Mutations in a minibinder against very short patch repair endonuclease

The target is very short patch repair endonuclease from the Terrabacteria group.

Target sequence: MRVTAAHPEGLPTPPRHVAAPSSPAVSARMARQGRRDTAPELALRRELHRLGLRYRVDRALPGMPRRRADVVFTAARLAVFVDGCFWHACPDHATQPASNAAWWREKLATNVARDRDTDARLTAQGWEVLRFWEHADMRAAAGLVEDAWRRRRAGLSSSGSPSTRPAPGEPAT

Starting binder, 82 residues: GKEEKEALDLLWDFAEENWDEVERAFEEVVEEYGGNPTVEQLVEALLKAFDFSGISDPEVLREFLADFFTLMLAVYRERRRQ

Predicted complex (target, then binder):
């Protein structure tokens, strides 16, 4: 599940937030980017950069213009999500508050169902999906991403996919 | 009822749409109270920081925020244990 774009200029903000980040451009950038600027997502991207991987961020998913992955490798058809424990129904949420418990359970279950629908649609289109909890060790997570990326690249070279087949005369890929 | 569910859905959408700002405000309040705010302190602080005028039932609003921050504190504390 992803957080939609925020609206810092037209939305209520904490008084301290207004004082600390005084630039309208910074506030507008944060609003446009939403979840992709979270500390766990940034931690994963730093580790991917350290490994030399080139990725795109905040890309709309094929056939799902309102759904986005945190990190996308377009050529490898690999989508990576960093899931917040709050929004994606961490198993420990089973002890949730009682005052609106049925409503919360239904809302969180809807998010889980949406995640599963996204994964199924991507998989049906030949994409691989990796999901990490926001509390994961991001260096380890980046290693798993790199492993998947290498497998996808090797499969593209050997599978003979029409859209990804190397041109005649290129080195074997 | 139906009106309560509609108000809860609006509050959910607001929190989702503004998550970065809500999370920052939450963390600032947590720091102000030495890492141990009560849920009521979080509710009062966020009621002052954000405009909830679109929610006509203040009891529903406060119940949502109390549930919301109970969950946020649980997640926050779990992350800091790692």
């Amino acid at each position: 599940m992803r957080v939609t774009a925020a609206h810092p200029e037209g939305l209520p903000t904490p008084p301290r937030h207004v004082a600390a980040p005084s630039s309208p451009a910074v506030s507008a950038r944060m609003a446009r980017q939403g979840r992709r600027d979270t500390a766990p997502e940034l931690a994963l991207r730093r580790e991917l950069h350290r490994l030399g991987l080139r990725y795109r961020v905040d890309r709309a998913l094929p056939g799902m213009p309102r759904r986005r992955a945190d990190v996308v490798f377009t050529a490898a058809r690999l989508a990576v999500f960093v899931d917040g424990c709050f929004w994606h129904a961490c198993p420990d949420h089973a002890t949730q508050p009682a005052s609106n418990a049925a409503w919360w359970r239904e809302k969180l279950a809807t998010n889980v169902a949406r995640d599963r629908d996204t994964d199924a649609r991507l998989t049906a289109q030949g994409w691989e999906v990796l999901r990490f909890w926001e509390h994961a060790d991001m260096r380890a997570a980046a290693g798993l991403v790199e492993d998947a990326w290498r497998r996808r690249r090797a499969g593209l070279s050997s599978s003979g996919s029409p859209s990804t087949r190397p041109a005649p005369g290129e080195p074997a890929t | 009822g139906k009106e309560e569910k509609e108000a809860l859905d609006l509050l959910w959408d607001f929190a989702e749409e503004n998550w970065d700002e809500v999370e920052r405000a939450f963390e600032e309040v947590v720091e102000e109270y030495g890492g141990n705010p009560t849920v009521e302190q979080l509710v009062e602080a966020l009621l002052k920081a954000f405009d909830f005028s679109g929610i006509s039932d203040p009891e529903v609003l406060r119940e949502f925020l109390a549930d919301f921050f109970t969950l946020m504190l649980a997640v926050y504390r779990e992350r800091r244990r790692q």

All structures and binding effects described here are computed, not measured, and may be mistaken.

Trp19Val replaces a tryptophan in the binder's first helix that rests against target Phe86 and Trp87. In the predictions, the mutant looks about equal to its parent, the starting design, which is retained. Valine reaches only Trp87, but the binder shifts so that its Trp12 meets target Phe86 and its Glu23 hydrogen-bonds to target Trp87, which may compensate.

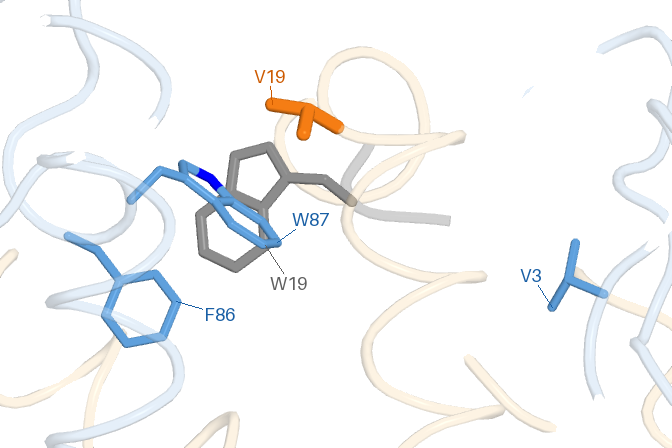
Trp19Val near target Phe86 and Trp87, with the old side chain gray, the new one orange and target residues blue. Throughout, dashed lines are the polar contacts of just the one model drawn; the discussion ignores those that don't recur across predictions.

Phe68Met alters a third-helix residue lying against target Phe86 and Trp104. In terms of predicted binding, it improves on the parent and takes its place. Methionine keeps both partners, and the adjusted pose brings binder Arg79 against target His135. A flexible hydrophobic chain may fit these aromatic residues more easily than a rigid ring.

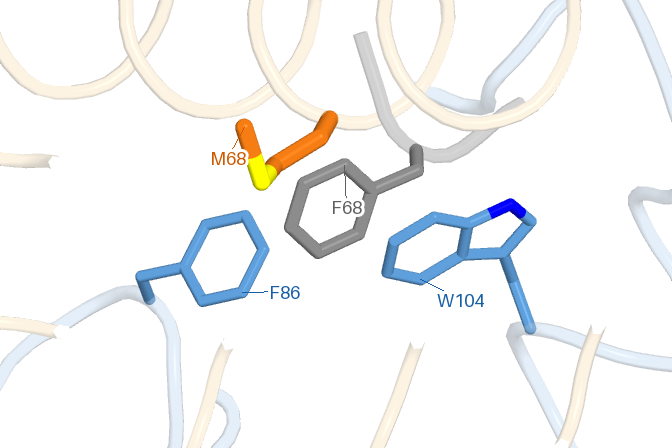
Phe68Met with target Phe86 and Trp104.

Glu31Asp+Met72Ile changes a glutamate with no stable target contact and a methionine touching target Phe86. Computed binding deteriorates, and the parent stands. Asp31 also lacks a partner and Ile72 still meets Phe86, so the contacts neither explain the loss nor single out either mutation.

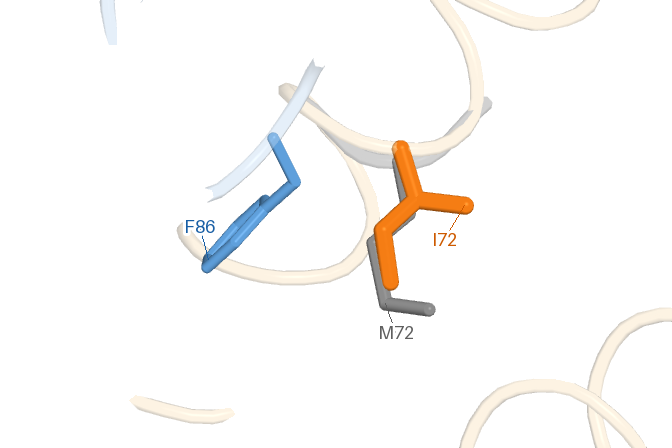
Met72Ile with target Phe86.

Asp9Ala removes a first-helix carboxylate that hydrogen-bonds to target Trp103 and forms a salt bridge with target Lys107. The predicted effect on binding is negative, and the mutation is dropped. Alanine makes no lasting contact, and nearby binder Leu8 parts from target Asn100. The acid probably helps hold this end of the helix by pairing with the positive lysine.

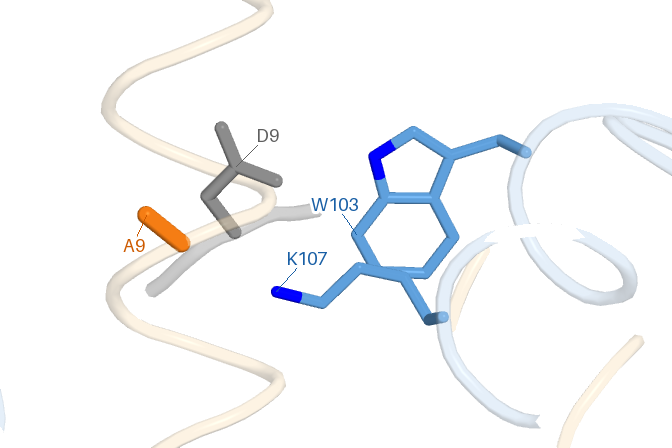
Asp9Ala with target Trp103 and Lys107.

Ala15Trp+Glu23Trp+Glu78Asn replaces an alanine against target Trp87, a glutamate near the like charge of target Glu134, and a glutamate grazing target Asp92. The combination is computed to weaken binding and is not kept. Trp15 still meets Trp87, Trp23 finds no steady partner, and Asn78 touches target His93. Binder contacts with target Ser99 and Pro97 are lost as the pose moves. The larger residue at 15 may displace the binder, but no mutant tests it alone.

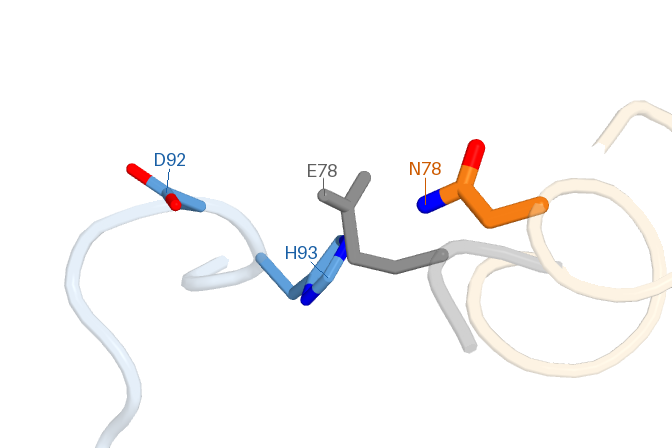
Glu78Asn with target Asp92 and His93.

Met68Leu exchanges the methionine lying against target Phe86 and Trp104. With it, the binder is expected to hold the target less tightly, so Met68 stays. Leucine touches the same residues, and the contacts alone do not explain the difference. Since methionine also outperforms phenylalanine, the site may prefer a slender, unbranched chain.

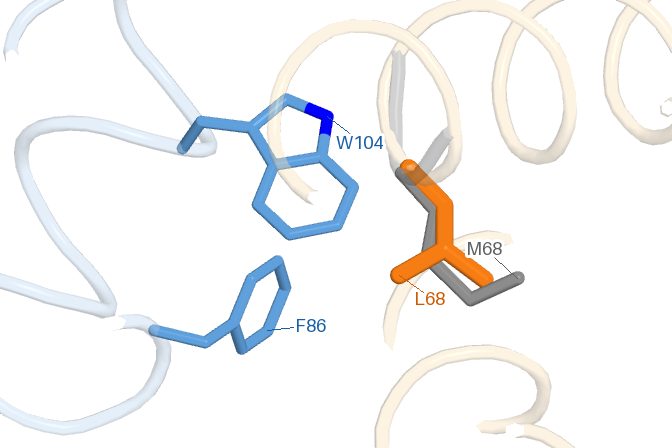
Met68Leu with target Phe86 and Trp104, the old binder superimposed on the new pose.

Ala25Gln lengthens a first-helix residue that has no steady target contact in the parent. The mutant looks level with the parent in predicted binding and is not adopted. Glutamine finds no partner either, as expected of a position outside the interface.

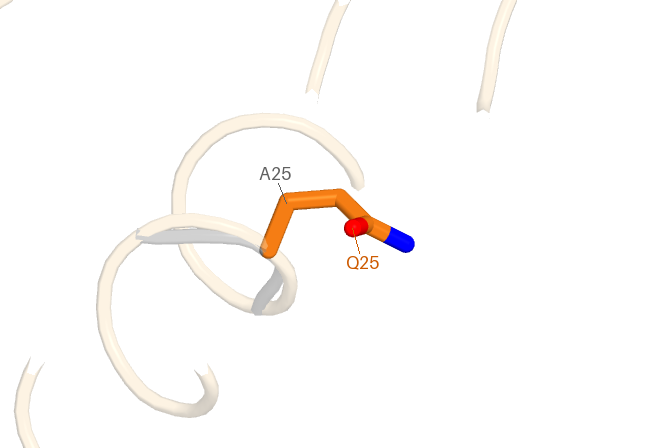
Ala25Gln, the old binder superimposed on the new pose, with no target residue near enough to draw.

Glu16Lys reverses the charge of a first-helix residue resting on target Trp87. For predicted binding this is neither a gain nor a loss, and Glu16 remains. Lysine rests on the same ring, suggesting that the contact relies on the hydrocarbon stem both side chains share.

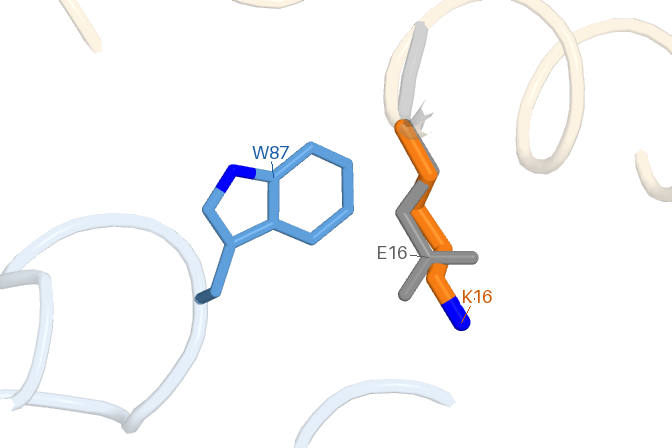
Glu16Lys with target Trp87, the old binder superimposed on the new pose.

Trp12Tyr+Glu63Ser+Met68Trp changes the first-helix tryptophan that spans target Trp87, Trp103, Trp104, Lys107 and Leu108, a glutamate touching target Ser99, and the methionine against target Phe86 and Trp104. Modelled binding deteriorates sharply, and the parent is kept. The mutant cannot be placed reliably on the target, so its contacts are unknown. Crowding by tryptophan at 68 and burial of a hydroxyl at 12 are both plausible, but the mutations cannot be separated.

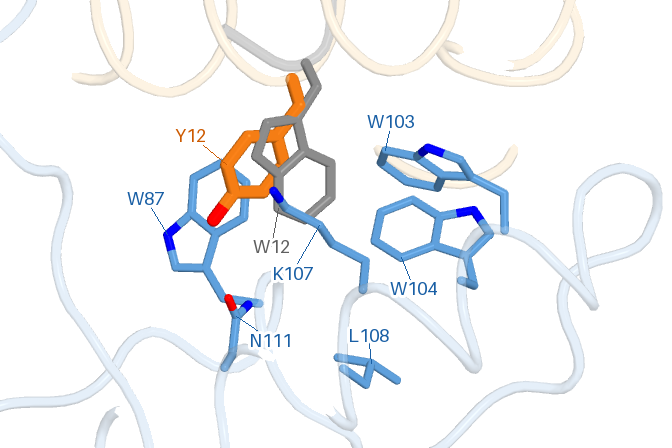
Trp12Tyr with target Trp87, Trp103, Trp104, Lys107 and Leu108.

Trp12Ile+Trp19Tyr+Asp20Val replaces the same central tryptophan, the tryptophan on target Phe86 and Trp87, and an aspartate with no regular partner. The predicted effect is strongly negative, and none is carried forward. Ile12 touches only target Lys107, Tyr19 keeps only Trp87, and Val20 brushes target Arg36 and Thr38. Binder Asp9 loses its hydrogen bond and salt bridge, while binder Glu16 pairs with Lys107 instead. The first helix appears to have slipped from its seat.

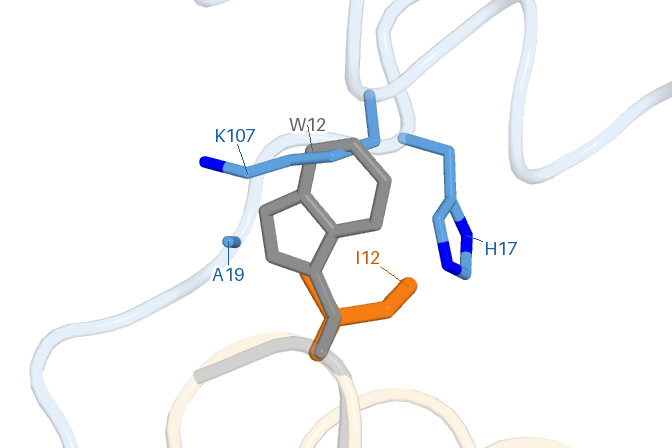
Trp12Ile with target His17, Ala19 and Lys107, the old binder superimposed on the new pose.

Trp12Ile alone isolates the replacement of the ring that spans the target surface from Trp87 to Leu108. It is computed to weaken binding greatly and is discarded. Isoleucine reaches target Trp87, Trp103 and Lys107 but not Trp104 or Leu108, and binder Asp9 again loses its polar contacts. This mutation could therefore account for the preceding result by itself. A short, branched chain probably cannot fill a site suited to a broad aromatic face.

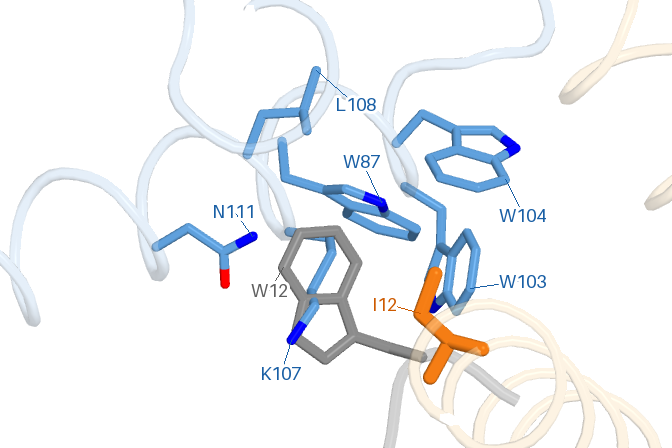
Trp12Ile with target Trp87, Trp103, Trp104, Lys107 and Leu108.

Asp9Arg+Leu71Lys changes the aspartate bonded to target Trp103 and Lys107 and a third-helix leucine against target Phe86, Pro97 and Trp104. The binder is predicted to hold the target far less well, and the parent stands. No dependable bound arrangement emerges. Arginine would face the like charge of Lys107, and lysine would put a charge among hydrophobic rings, so either could be responsible.

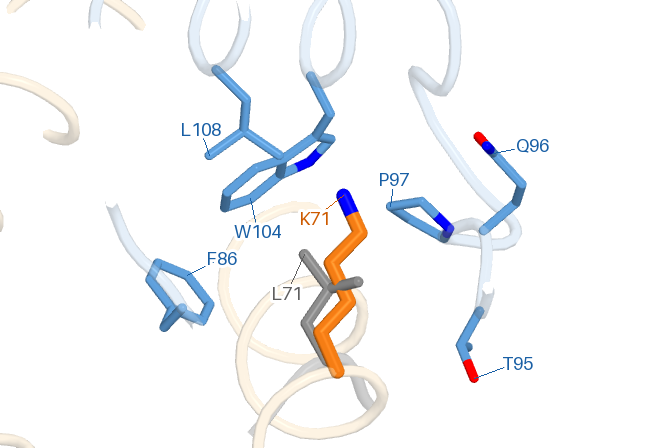
Leu71Lys with target Phe86, Pro97 and Trp104, the mutant superimposed on the parent's pose.

Leu8Phe+Leu71Met replaces a first-helix leucine touching target Asn100 and Trp103 and the leucine against target Phe86, Pro97 and Trp104. The mutant looks like an improvement in predicted binding and becomes the parent. Phe8 keeps the same partners, while Met71 adds target Thr95 and Gln96. Binder Glu63 and Asp67 gain hydrogen bonds to target Asn100 and Ser99, respectively, although binder bonds to target Trp103 and the Ala98 backbone are lost. Closer engagement of this target loop may explain the gain, but neither mutation is tested alone.

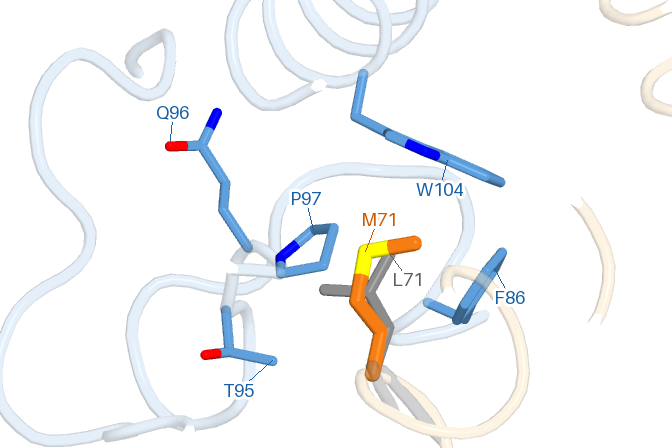
Leu71Met with target Phe86, Thr95, Gln96, Pro97 and Trp104, the old binder superimposed on the new pose.

Trp12Phe+Thr70Ser+Val75Ile changes the tryptophan now touching target Trp87, Trp103, Trp104 and Lys107, a threonine grazing target Pro97, and a third-helix valine on target His93. In predicted binding it is a step up from the parent, and all three mutations are carried forward. Phe12 keeps those partners and regains target Leu108, Ser70 still only grazes Pro97, and Ile75 extends to target Cys85 and Phe86. Binder Glu16 also hydrogen-bonds to target Asn111. Phenylalanine preserves the flat face that isoleucine lacks at 12, and the larger residue at 75 may fill spare room, though the credit cannot be divided.

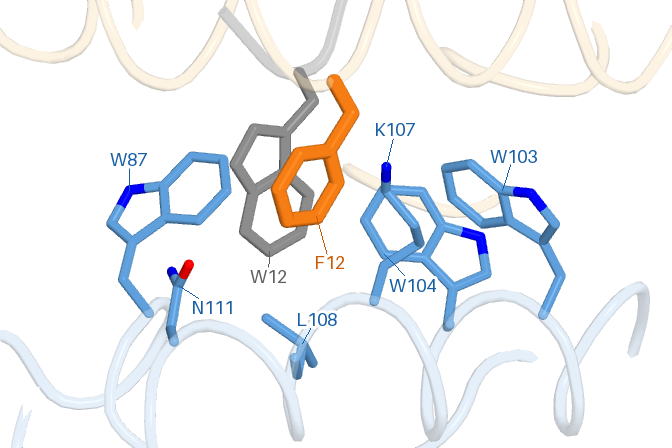
Trp12Phe with target Trp87, Trp103, Trp104, Lys107, Leu108 and Asn111.

Arg24His+Glu31Lys alters two first-helix residues, an arginine that just reaches target Arg36 and a glutamate away from the interface. Computed binding holds steady, and the parent is unchanged. Neither new side chain contacts the target consistently, which probably explains why the charge changes matter little.

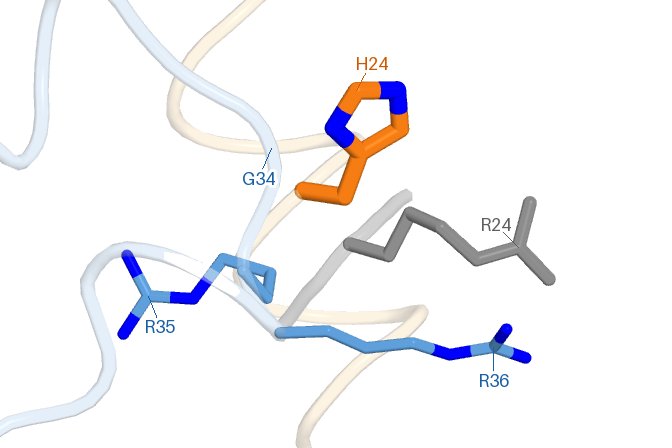
Arg24His with target Gly34, Arg35 and Arg36.

Glu27Asp+Met71Arg+Arg79Leu replaces a glutamate with no steady partner, the methionine spanning target Phe86, Trp104 and the Thr95 to Pro97 loop, and a third-helix arginine that touches target Cys85 and His93 and forms a salt bridge with target Glu134. The modelled effect is strongly negative, and the mutant is set aside. Asp27 remains out of contact. Arg71 hydrogen-bonds to Thr95 but loses Gln96 and Trp104, while Leu79 touches target Glu134 and His135 without any charge pairing. Adding charge to a hydrophobic site and removing it from beside an acid may both contribute.

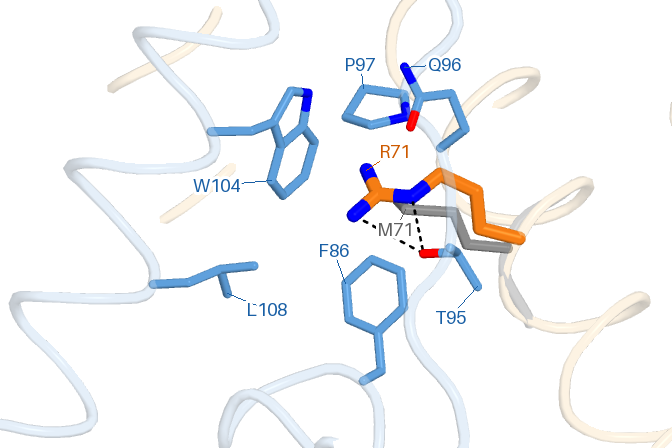
Met71Arg with target Phe86, Thr95, Gln96, Pro97 and Trp104, the old binder superimposed on the new pose.

Asp67Ile replaces a third-helix aspartate that lies against target Pro97 and Trp104 and hydrogen-bonds to target Ser99, Asn100 and Trp104. It is predicted to weaken binding greatly and is not kept. Isoleucine only touches Trp104, and binder Met71 loses target Gln96. The carboxylate probably ties down the target loop through hydrogen bonds that a hydrocarbon side chain cannot make.

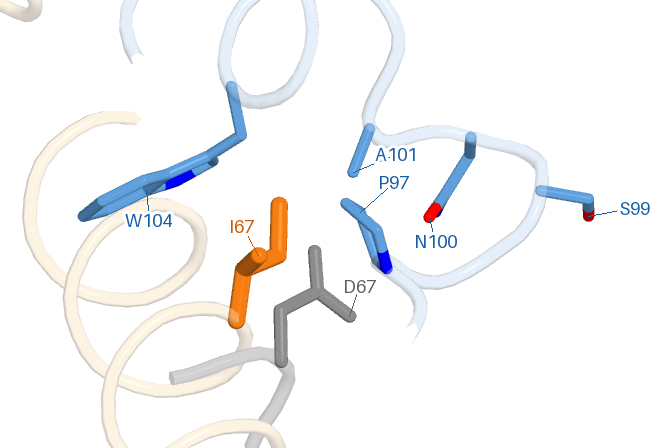
Asp67Ile with target Pro97, Ser99, Asn100 and Trp104.

The best design carries Leu8Phe+Trp12Phe+Phe68Met+Thr70Ser+Leu71Met+Val75Ile. It is predicted to bind far better than the starting binder, with a confidently modelled interface.

Best design: GKEEKEAFDLLFDFAEENWDEVERAFEEVVEEYGGNPTVEQLVEALLKAFDFSGISDPEVLREFLADMFSMMLAIYRERRRQ

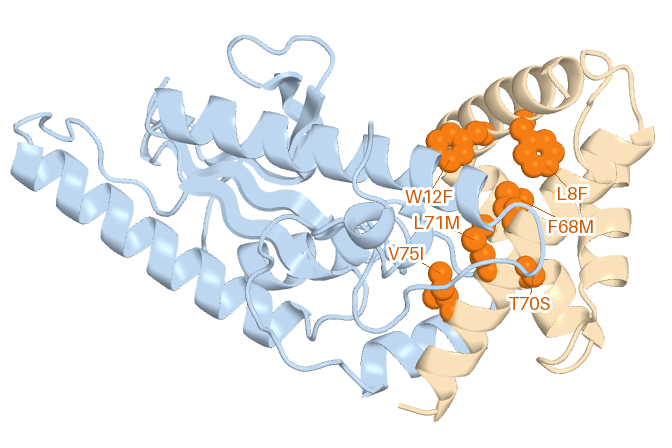
The whole final complex, with the target pale blue, the binder pale orange and side chains that differ from the start as orange spheres.

The predictions favor a binder whose first and third helices cover the aromatic patch of target Phe86, Trp87, Trp103 and Trp104. Binder position 12 does best with a flat hydrophobic ring, phenylalanine or tryptophan, and position 68 with methionine rather than phenylalanine or leucine. Phe8, Met71 and Ile75 extend the hydrophobic cover, although each is supported only in combination with other mutations.

Around this core, the predictions favor matched polar groups: binder Asp9 against target Lys107, Asp67 bonded to target Ser99, Asn100 and Trp104, and, less certainly, Arg79 against target Glu134. Binder positions 16, 19, 24, 25 and 31 tolerate the substitutions tried. The changes to avoid are isoleucine at 12, loss of the acid at 9 or 67 and, on the evidence of combined mutants only, positive charge at 71 or tryptophan at 68.